Researcher: The target is a DUF309 domain-containing protein from Chloroflexota: MAEQLQFDLIAAHKFFSADNFDKTWEYIEKEDRSHDDNLNMLHASIASLWHWSQREDATPKNLSVGYWQVSRVFSLIGQPEIARMYGLLALKHAETLEPFYKGYAYESLARAEALANNRVVTKHYLEKAHEMVSRTANEEDRRLLSKDLETIR

The starting minibinder is: MKTIAESMKEAFRNDPDAKEELQKAFDNGADQALASGLLAAFEDAVEDAGKSKSFSDKQDAAKELLKILLKSENVDDFLESEEFDDYLNSL

The two are predicted to dock like this:
Amino acid sequence: MAEQLQFDLIAAHKFFSADNFDKTWEYIEKEDRSHDDNLNMLHASIASLWHWSQREDATPKNLSVGYWQVSRVFSLIGQPEIARMYGLLALKHAETLEPFYKGYAYESLARAEALANNRVVTKHYLEKAHEMVSRTANEEDRRLLSKDLETIR
Amino acid sequence: MKTIAESMKEAFRNDPDAKEELQKAFDNGADQALASGLLAAFEDAVEDAGKSKSFSDKQDAAKELLKILLKSENVDDFLESEEFDDYLNSL
């Protein structure tokens, strides 16, 4: 007889994917993160992404944003090669998405490459991200992405 | 109509800083930076040639171009090689 779980696994994945995403964002915005803060930020970002990956209803948008956040975390802790890997995954899942999400995938790659001091490829991804800004219909989304791009070198 | 190979050669001809950065990565054995630069150049060349490639196809092309570059004496020889032309024209 198959063992029945005591709680709704679908609801749990849904809750923890979103909850850990929000927690990661709180760490990202924190000033003067300690070593423990960096570890908790990393753990939350991976937990969020993993819970997304367990959901049957996860969309390319969900995965692209999840990969983007993990890429940002790795850039913040000084790991540009890993940040690039996750940025490429964000771009892969953004292939068919609206310009805003594709733009953020490019933003994560530009940030990773800038940290790696790879200037020409940084310029390449910044140009691609700015092209997506111009194609983003929502004014607040354009402003948000542009603001993040301004923080790259 | 411009081919991907023609677009890629033209891009490096028109951007000496891009070619220098690729050559420096080649001289330093920085294979990840090489792959990154080749992927970026291939993406631009596909777009310039009016073509469309999936993400997987672009990554595969960057890997194959890296193999060709690593067998070449320098970036200029790579861009002028028959292997470069033959591979890109097969796409």

Modeller: All effects on binding are estimated from computed structures, and none has been tested experimentally.

Researcher: The first trial is S36→Y. In binder helix 3, S36 hydrogen-bonds to the target's R84 and E113. What happens?

Modeller: Predicted affinity decreases sharply, and no reliable binding arrangement emerges. A bulky ring probably cannot reproduce serine's close polar fit, so the starting design stays.

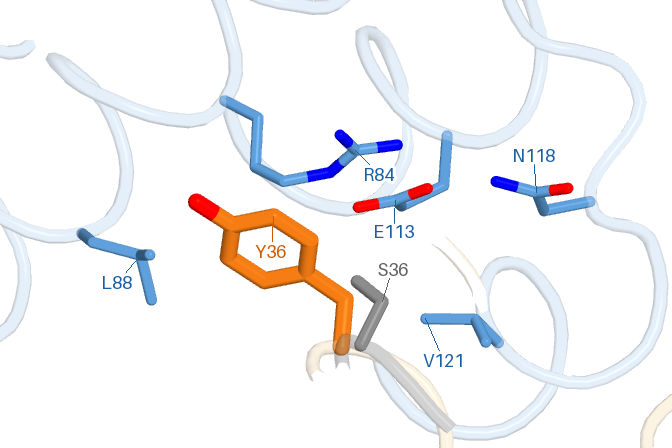
S36→Y is shown with the old side chain in gray, the new one in orange, and target R84, L88, E113, N118 and V121 in blue. Only one of the repeated predictions is pictured each time, with dashes for its possible hydrogen bonds; the text counts only contacts that most of the models share.

Researcher: What about F55→Q/Q59→V in helix 4? F55 rests against target L88 and K92, its backbone hydrogen-bonding to E95, while Q59 grazes L88.

Modeller: This is expected to be a much weaker binder, and its placement is uncertain. Losing hydrophobic contact at 55 may matter, but the edits cannot be separated.

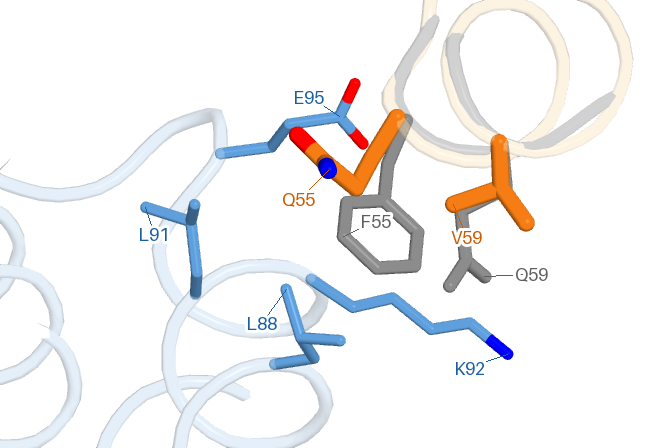
F55→Q/Q59→V is overlaid on the earlier pose beside target L88, L91, K92 and E95.

Researcher: And F26→K/D44→A? F26, in helix 2, has no steady target contact. D44, in helix 3, hydrogen-bonds to target H124 and forms a salt bridge with K128.

Modeller: Predicted affinity falls steeply, leaving no dependable complex. Alanine cannot make those polar contacts, but lysine at 26 could equally be disturbing the binder's fold.

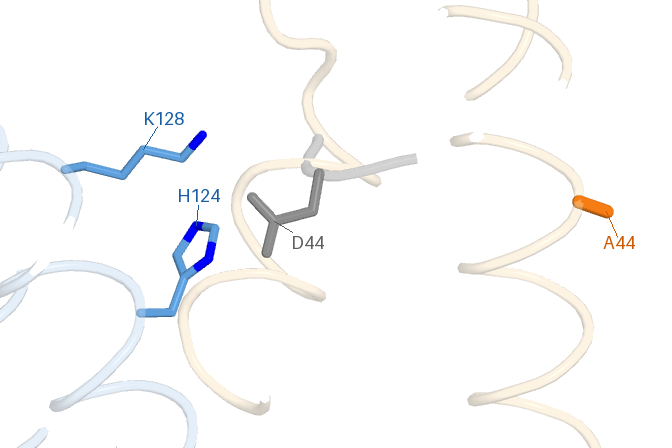
D44→A is superimposed on the earlier pose with target H124 and K128.

Researcher: What does E47→Q do? In helix 3, E47 pairs with target K128 but also lies near the negatively charged E131.

Modeller: Predicted affinity decreases, and the new contacts are uncertain. Removing the charge may cost more in attraction to K128 than it saves in repulsion from E131.

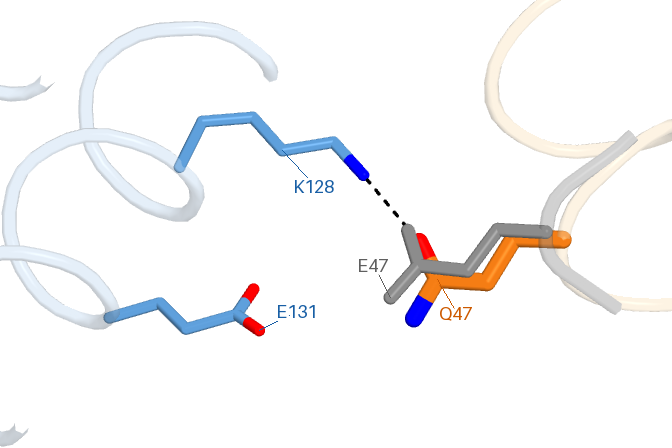
E47→Q appears beside target K128 and E131.

Researcher: Next is E21→N/A40→N. E21, in helix 2, lies against target R119 and V120 and hydrogen-bonds to their backbone. A40, in helix 3, touches target H124.

Modeller: A far weaker binder is expected, with no clear docking position. Asparagine may be too short at 21 or too large and polar at 40.

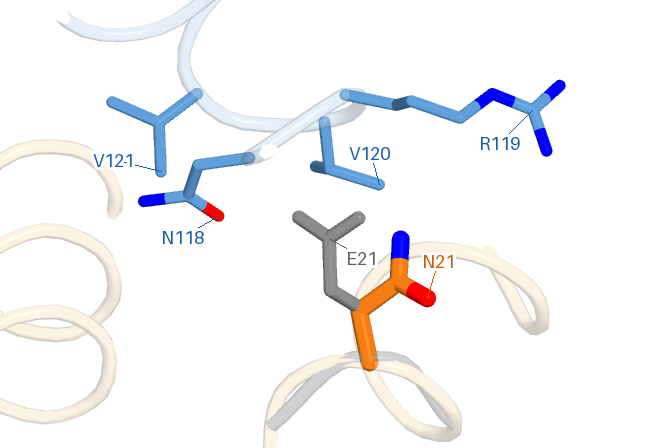
E21→N is overlaid on the earlier pose near target N118, R119, V120 and V121.

Researcher: How does L39→H/E47→K fare in helix 3? L39 brushes target L88 and Y125, and E47 has its salt bridge to K128.

Modeller: There is a large decrease in predicted affinity, and the binder cannot be placed reliably. Lysine could repel K128, while histidine may suit the hydrophobic neighbors less well than leucine.

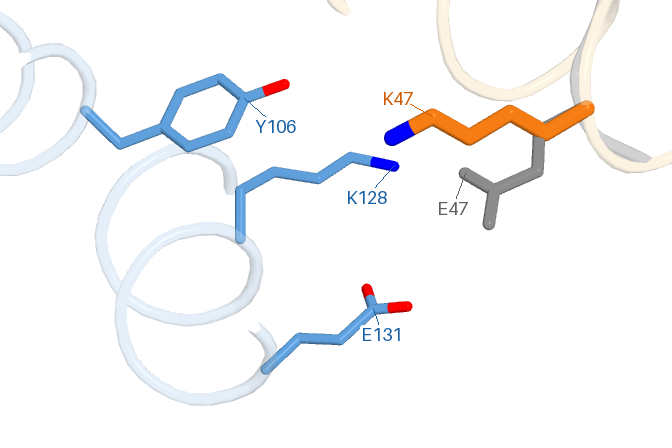
E47→K is set on the earlier pose with target Y106, K128 and E131.

Researcher: Consider S36→V/D44→S/F55→R. On the target, S36 contacts R84 and E113, D44 contacts H124 and K128, and F55 contacts L88, K92 and E95.

Modeller: Predicted affinity decreases greatly, with no trustworthy arrangement. Valine lacks serine's hydroxyl, and arginine brings positive charge toward K92, though no single edit can be blamed.

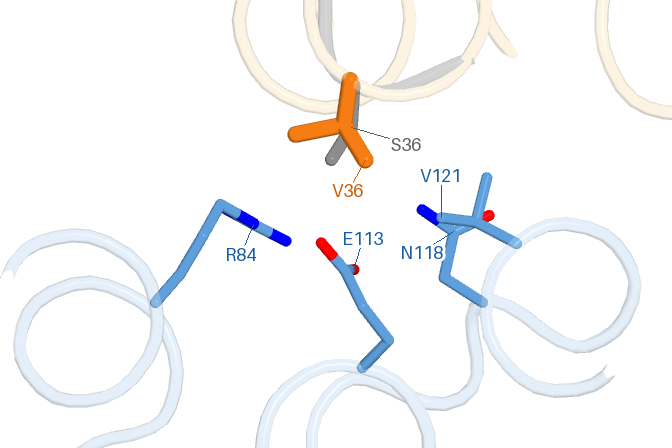
S36→V is superimposed on the earlier pose among target R84, E113, N118 and V121.

Researcher: What about E47→Y/S54→K? E47 pairs with target K128, and the binder's loop residue S54 only skims target E95.

Modeller: This is expected to be a much weaker binder, of uncertain placement. Losing the acid at 47 is again a plausible cause, although the added lysine may contribute.

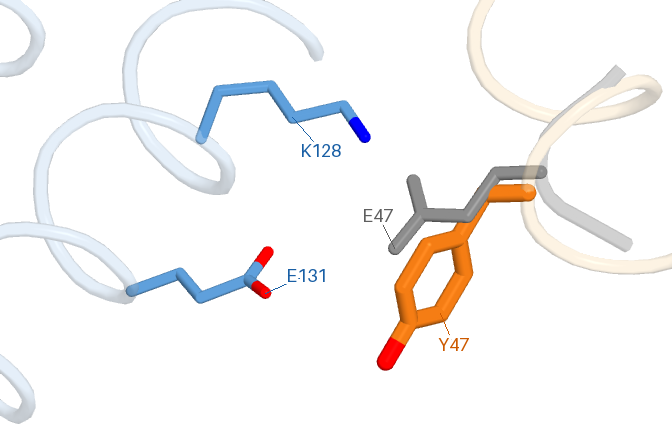
E47→Y is shown with target K128 and E131.

Researcher: And E43→T/E47→Q? From helix 3, E43 hydrogen-bonds to target H124, and E47 bridges to K128.

Modeller: Predicted affinity drops sharply, and the interface is unresolved. The loss exceeds that of E47→Q alone, suggesting that glutamate's reach or charge at 43 also helps. The starting sequence remains the best design so far.

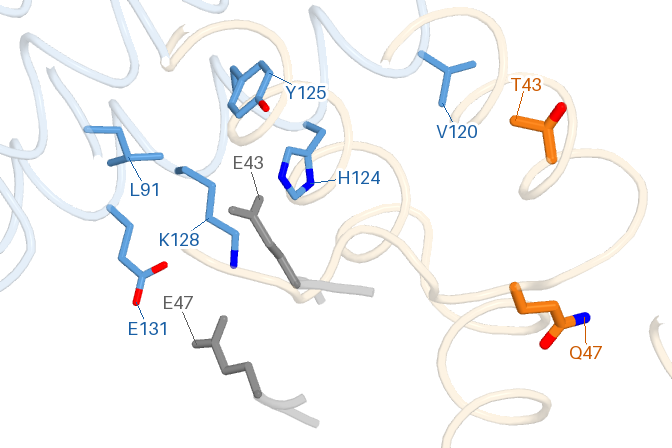
E43→T/E47→Q is overlaid on the earlier pose with target L91, V120, H124, Y125, K128 and E131.

Researcher: What does S56→D do? S56 sits in helix 4 without a consistent target contact.

Modeller: Predicted affinity increases greatly, making this the best design so far. D56 forms a salt bridge with target K92, although binder E21 no longer rests against R119. Giving that lysine an oppositely charged partner probably explains the gain.

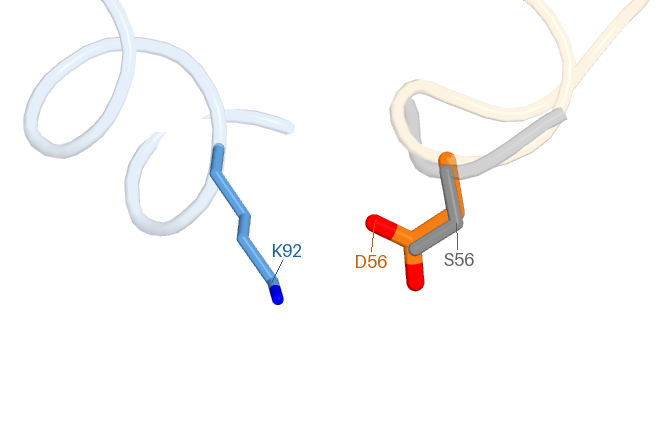
S56→D appears next to target K92.

Researcher: On that background comes A33→N/F55→V. A33, in helix 3, grazes target N118. F55 now lies against target L88, L91 and K92, with its backbone bonded to E95.

Modeller: A stronger binder is expected, and both edits carry forward. N33 hydrogen-bonds to target R84 and the A116 backbone, and leans on N118. V55 keeps the backbone bond and nestles against target L91, K92 and E95. Elsewhere, binder E21 regains its packing against R119, L39 meets target L88, and A40 meets V121. The new hydrogen bonds, a closer fit around the smaller valine, or both could be responsible.

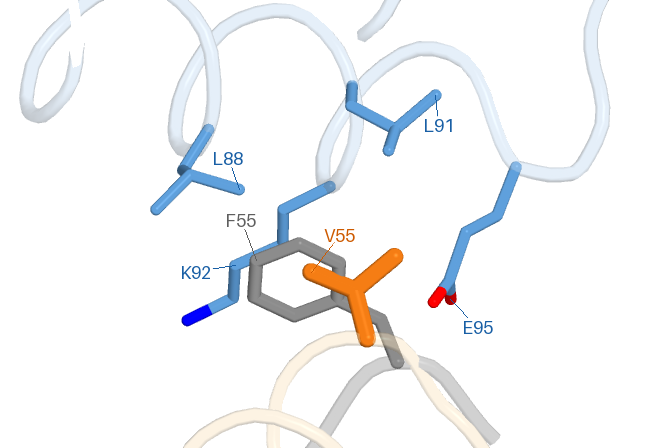
F55→V is shown among target L88, L91, K92 and E95.

Researcher: What about A25→Q/L66→Q? Neither A25, in helix 2, nor L66, in helix 4, steadily touches the target.

Modeller: Predicted affinity decreases steeply, with no reliable complex. Target contacts do not explain it; perhaps replacing a leucine with a polar residue disturbs the binder's own packing.

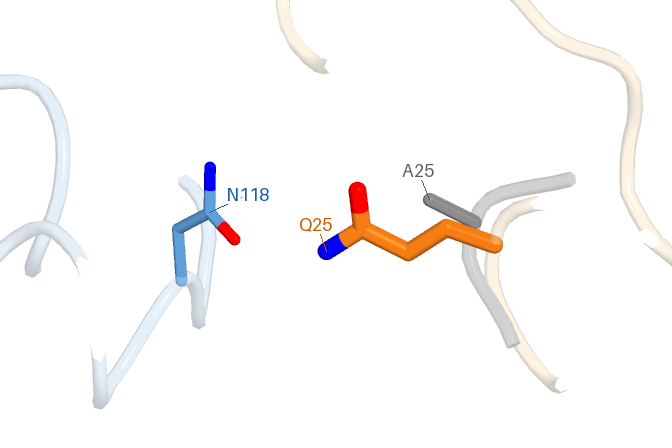
A25→Q is placed on the earlier pose near target N118.

Researcher: And D44→S alone? In the best design so far, D44 only brushes target H124 and K128.

Modeller: Predicted affinity is essentially unchanged, so D44 stays. Serine makes only glancing contact with H124, and the acid seems to contribute little in this background.

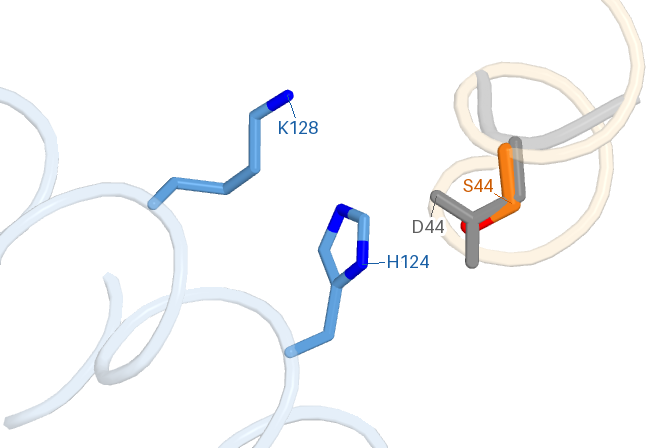
D44→S is shown beside target H124 and K128.

Researcher: Next is N33→Y/V55→R. N33 engages target R84, A116 and N118, while V55 sits against target L91, K92 and E95.

Modeller: This is expected to be a far weaker binder, with no settled position. Tyrosine may not fit asparagine's hydrogen-bonding site, and arginine may be repelled by K92.

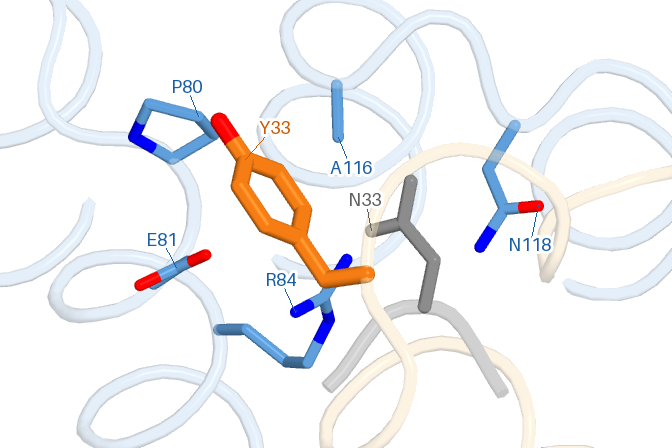
N33→Y is overlaid on the earlier pose with target P80, E81, R84, A116 and N118.

Researcher: How about S7→A/L91→F? S7 is in helix 1 and the binder's own L91 is at its tail, both without stable target contacts.

Modeller: Predicted affinity falls greatly, and the docking becomes uncertain. The interface contacts offer no explanation.

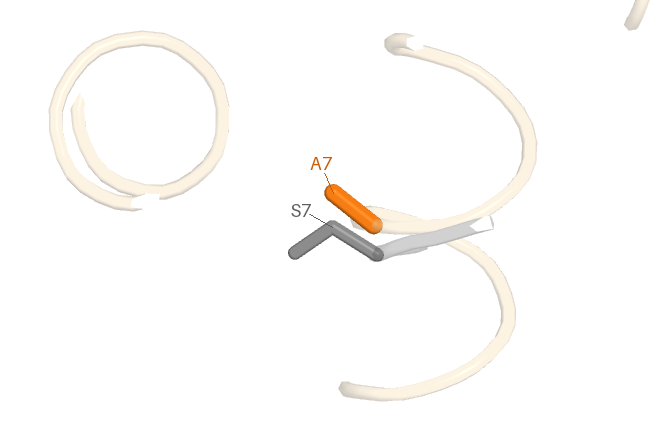
S7→A is shown with no target residue close enough to draw.

Researcher: What happens with A25→Q/K53→F/D57→E? These lie in helix 2, a loop and helix 4, respectively, and none has a steady target partner.

Modeller: Predicted affinity increases, and this becomes the best design so far. Q25 hydrogen-bonds to target N118, while F53 and E57 make no lasting target contact. Binder D17 gains a salt bridge with R119, as E21 loses its packing there and its bonds to the R119 and V120 backbone. Q25's bond may help, but the edit is not isolated. Its presence here does point to L66→Q as the likelier cause of the earlier loss.

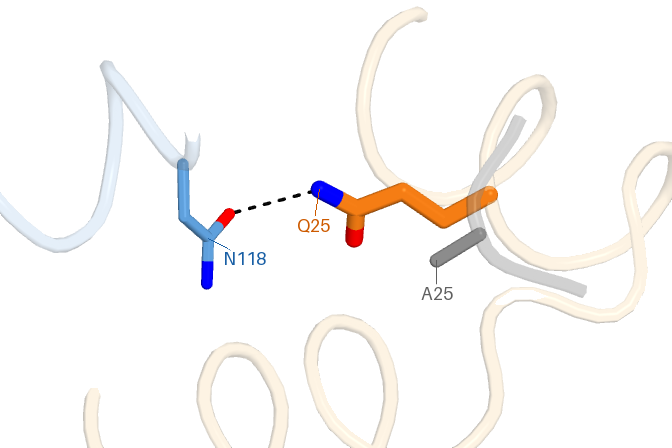
A25→Q appears beside target N118.

Researcher: And S36→W/Q59→I? S36 hydrogen-bonds to target R84 and E113 and presses against R84, while Q59 now rests on L88.

Modeller: A weaker binder is expected, so neither edit is kept. W36 lies against target R84, L88, L109 and E113 without the hydrogen bonds. I59 still touches L88, and binder E43 gains packing and a hydrogen bond with Y125. The added contact may not repay the loss of serine's bonds, consistent with S36→Y, though I59 could contribute.

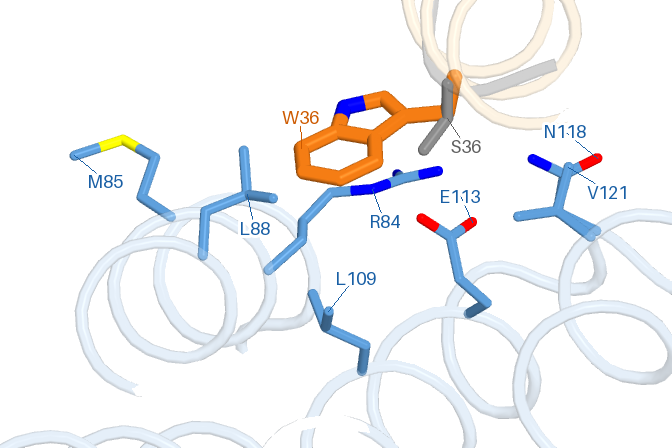
S36→W is shown among target R84, M85, L88, L109, E113, N118 and V121.

Researcher: Which design is best overall?

Modeller: The one carrying A25→Q/A33→N/K53→F/F55→V/S56→D/D57→E, which is expected to be a much stronger binder than the start: MKTIAESMKEAFRNDPDAKEELQKQFDNGADQNLASGLLAAFEDAVEDAGKSFSVDEKQDAAKELLKILLKSENVDDFLESEEFDDYLNSL

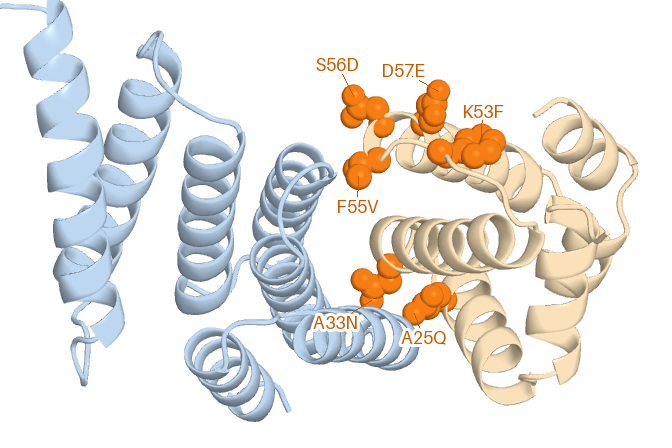
The whole final complex shows the target in pale blue and the binder in pale orange, with side chains that differ from the start as orange spheres.

Researcher: What does this target want from a binder?

Modeller: The predictions favor acids facing its basic residues. The clearest cases are binder D56 opposite K92 and E47 opposite K128, each supported by a single edit. In the final model, binder D17 and E21 also form salt bridges with R119. D44 again engages target H124 and K128, although serine serves about equally well in an earlier background.

They also favor compact hydrogen-bonding side chains around target R84: binder S36, which also reaches E113, and N33, which reaches A116 and N118. Longer polar side chains connect binder Q25 to N118 and E43 to H124. Modest hydrophobic residues supply packing, with binder A18 against V120, L39 against L88, A40 against V121 and H124, and V55 against target L91, K92 and E95. Apart from S36, these preferences rest on modelled contacts and combined edits, so they are less certain.

The predictions argue against bulky rings at 36 and losing the acid at 47. More tentatively, they disfavor arginine at 55 and polar replacements for hydrophobic residues such as F26 and L66, which may support the binder's fold.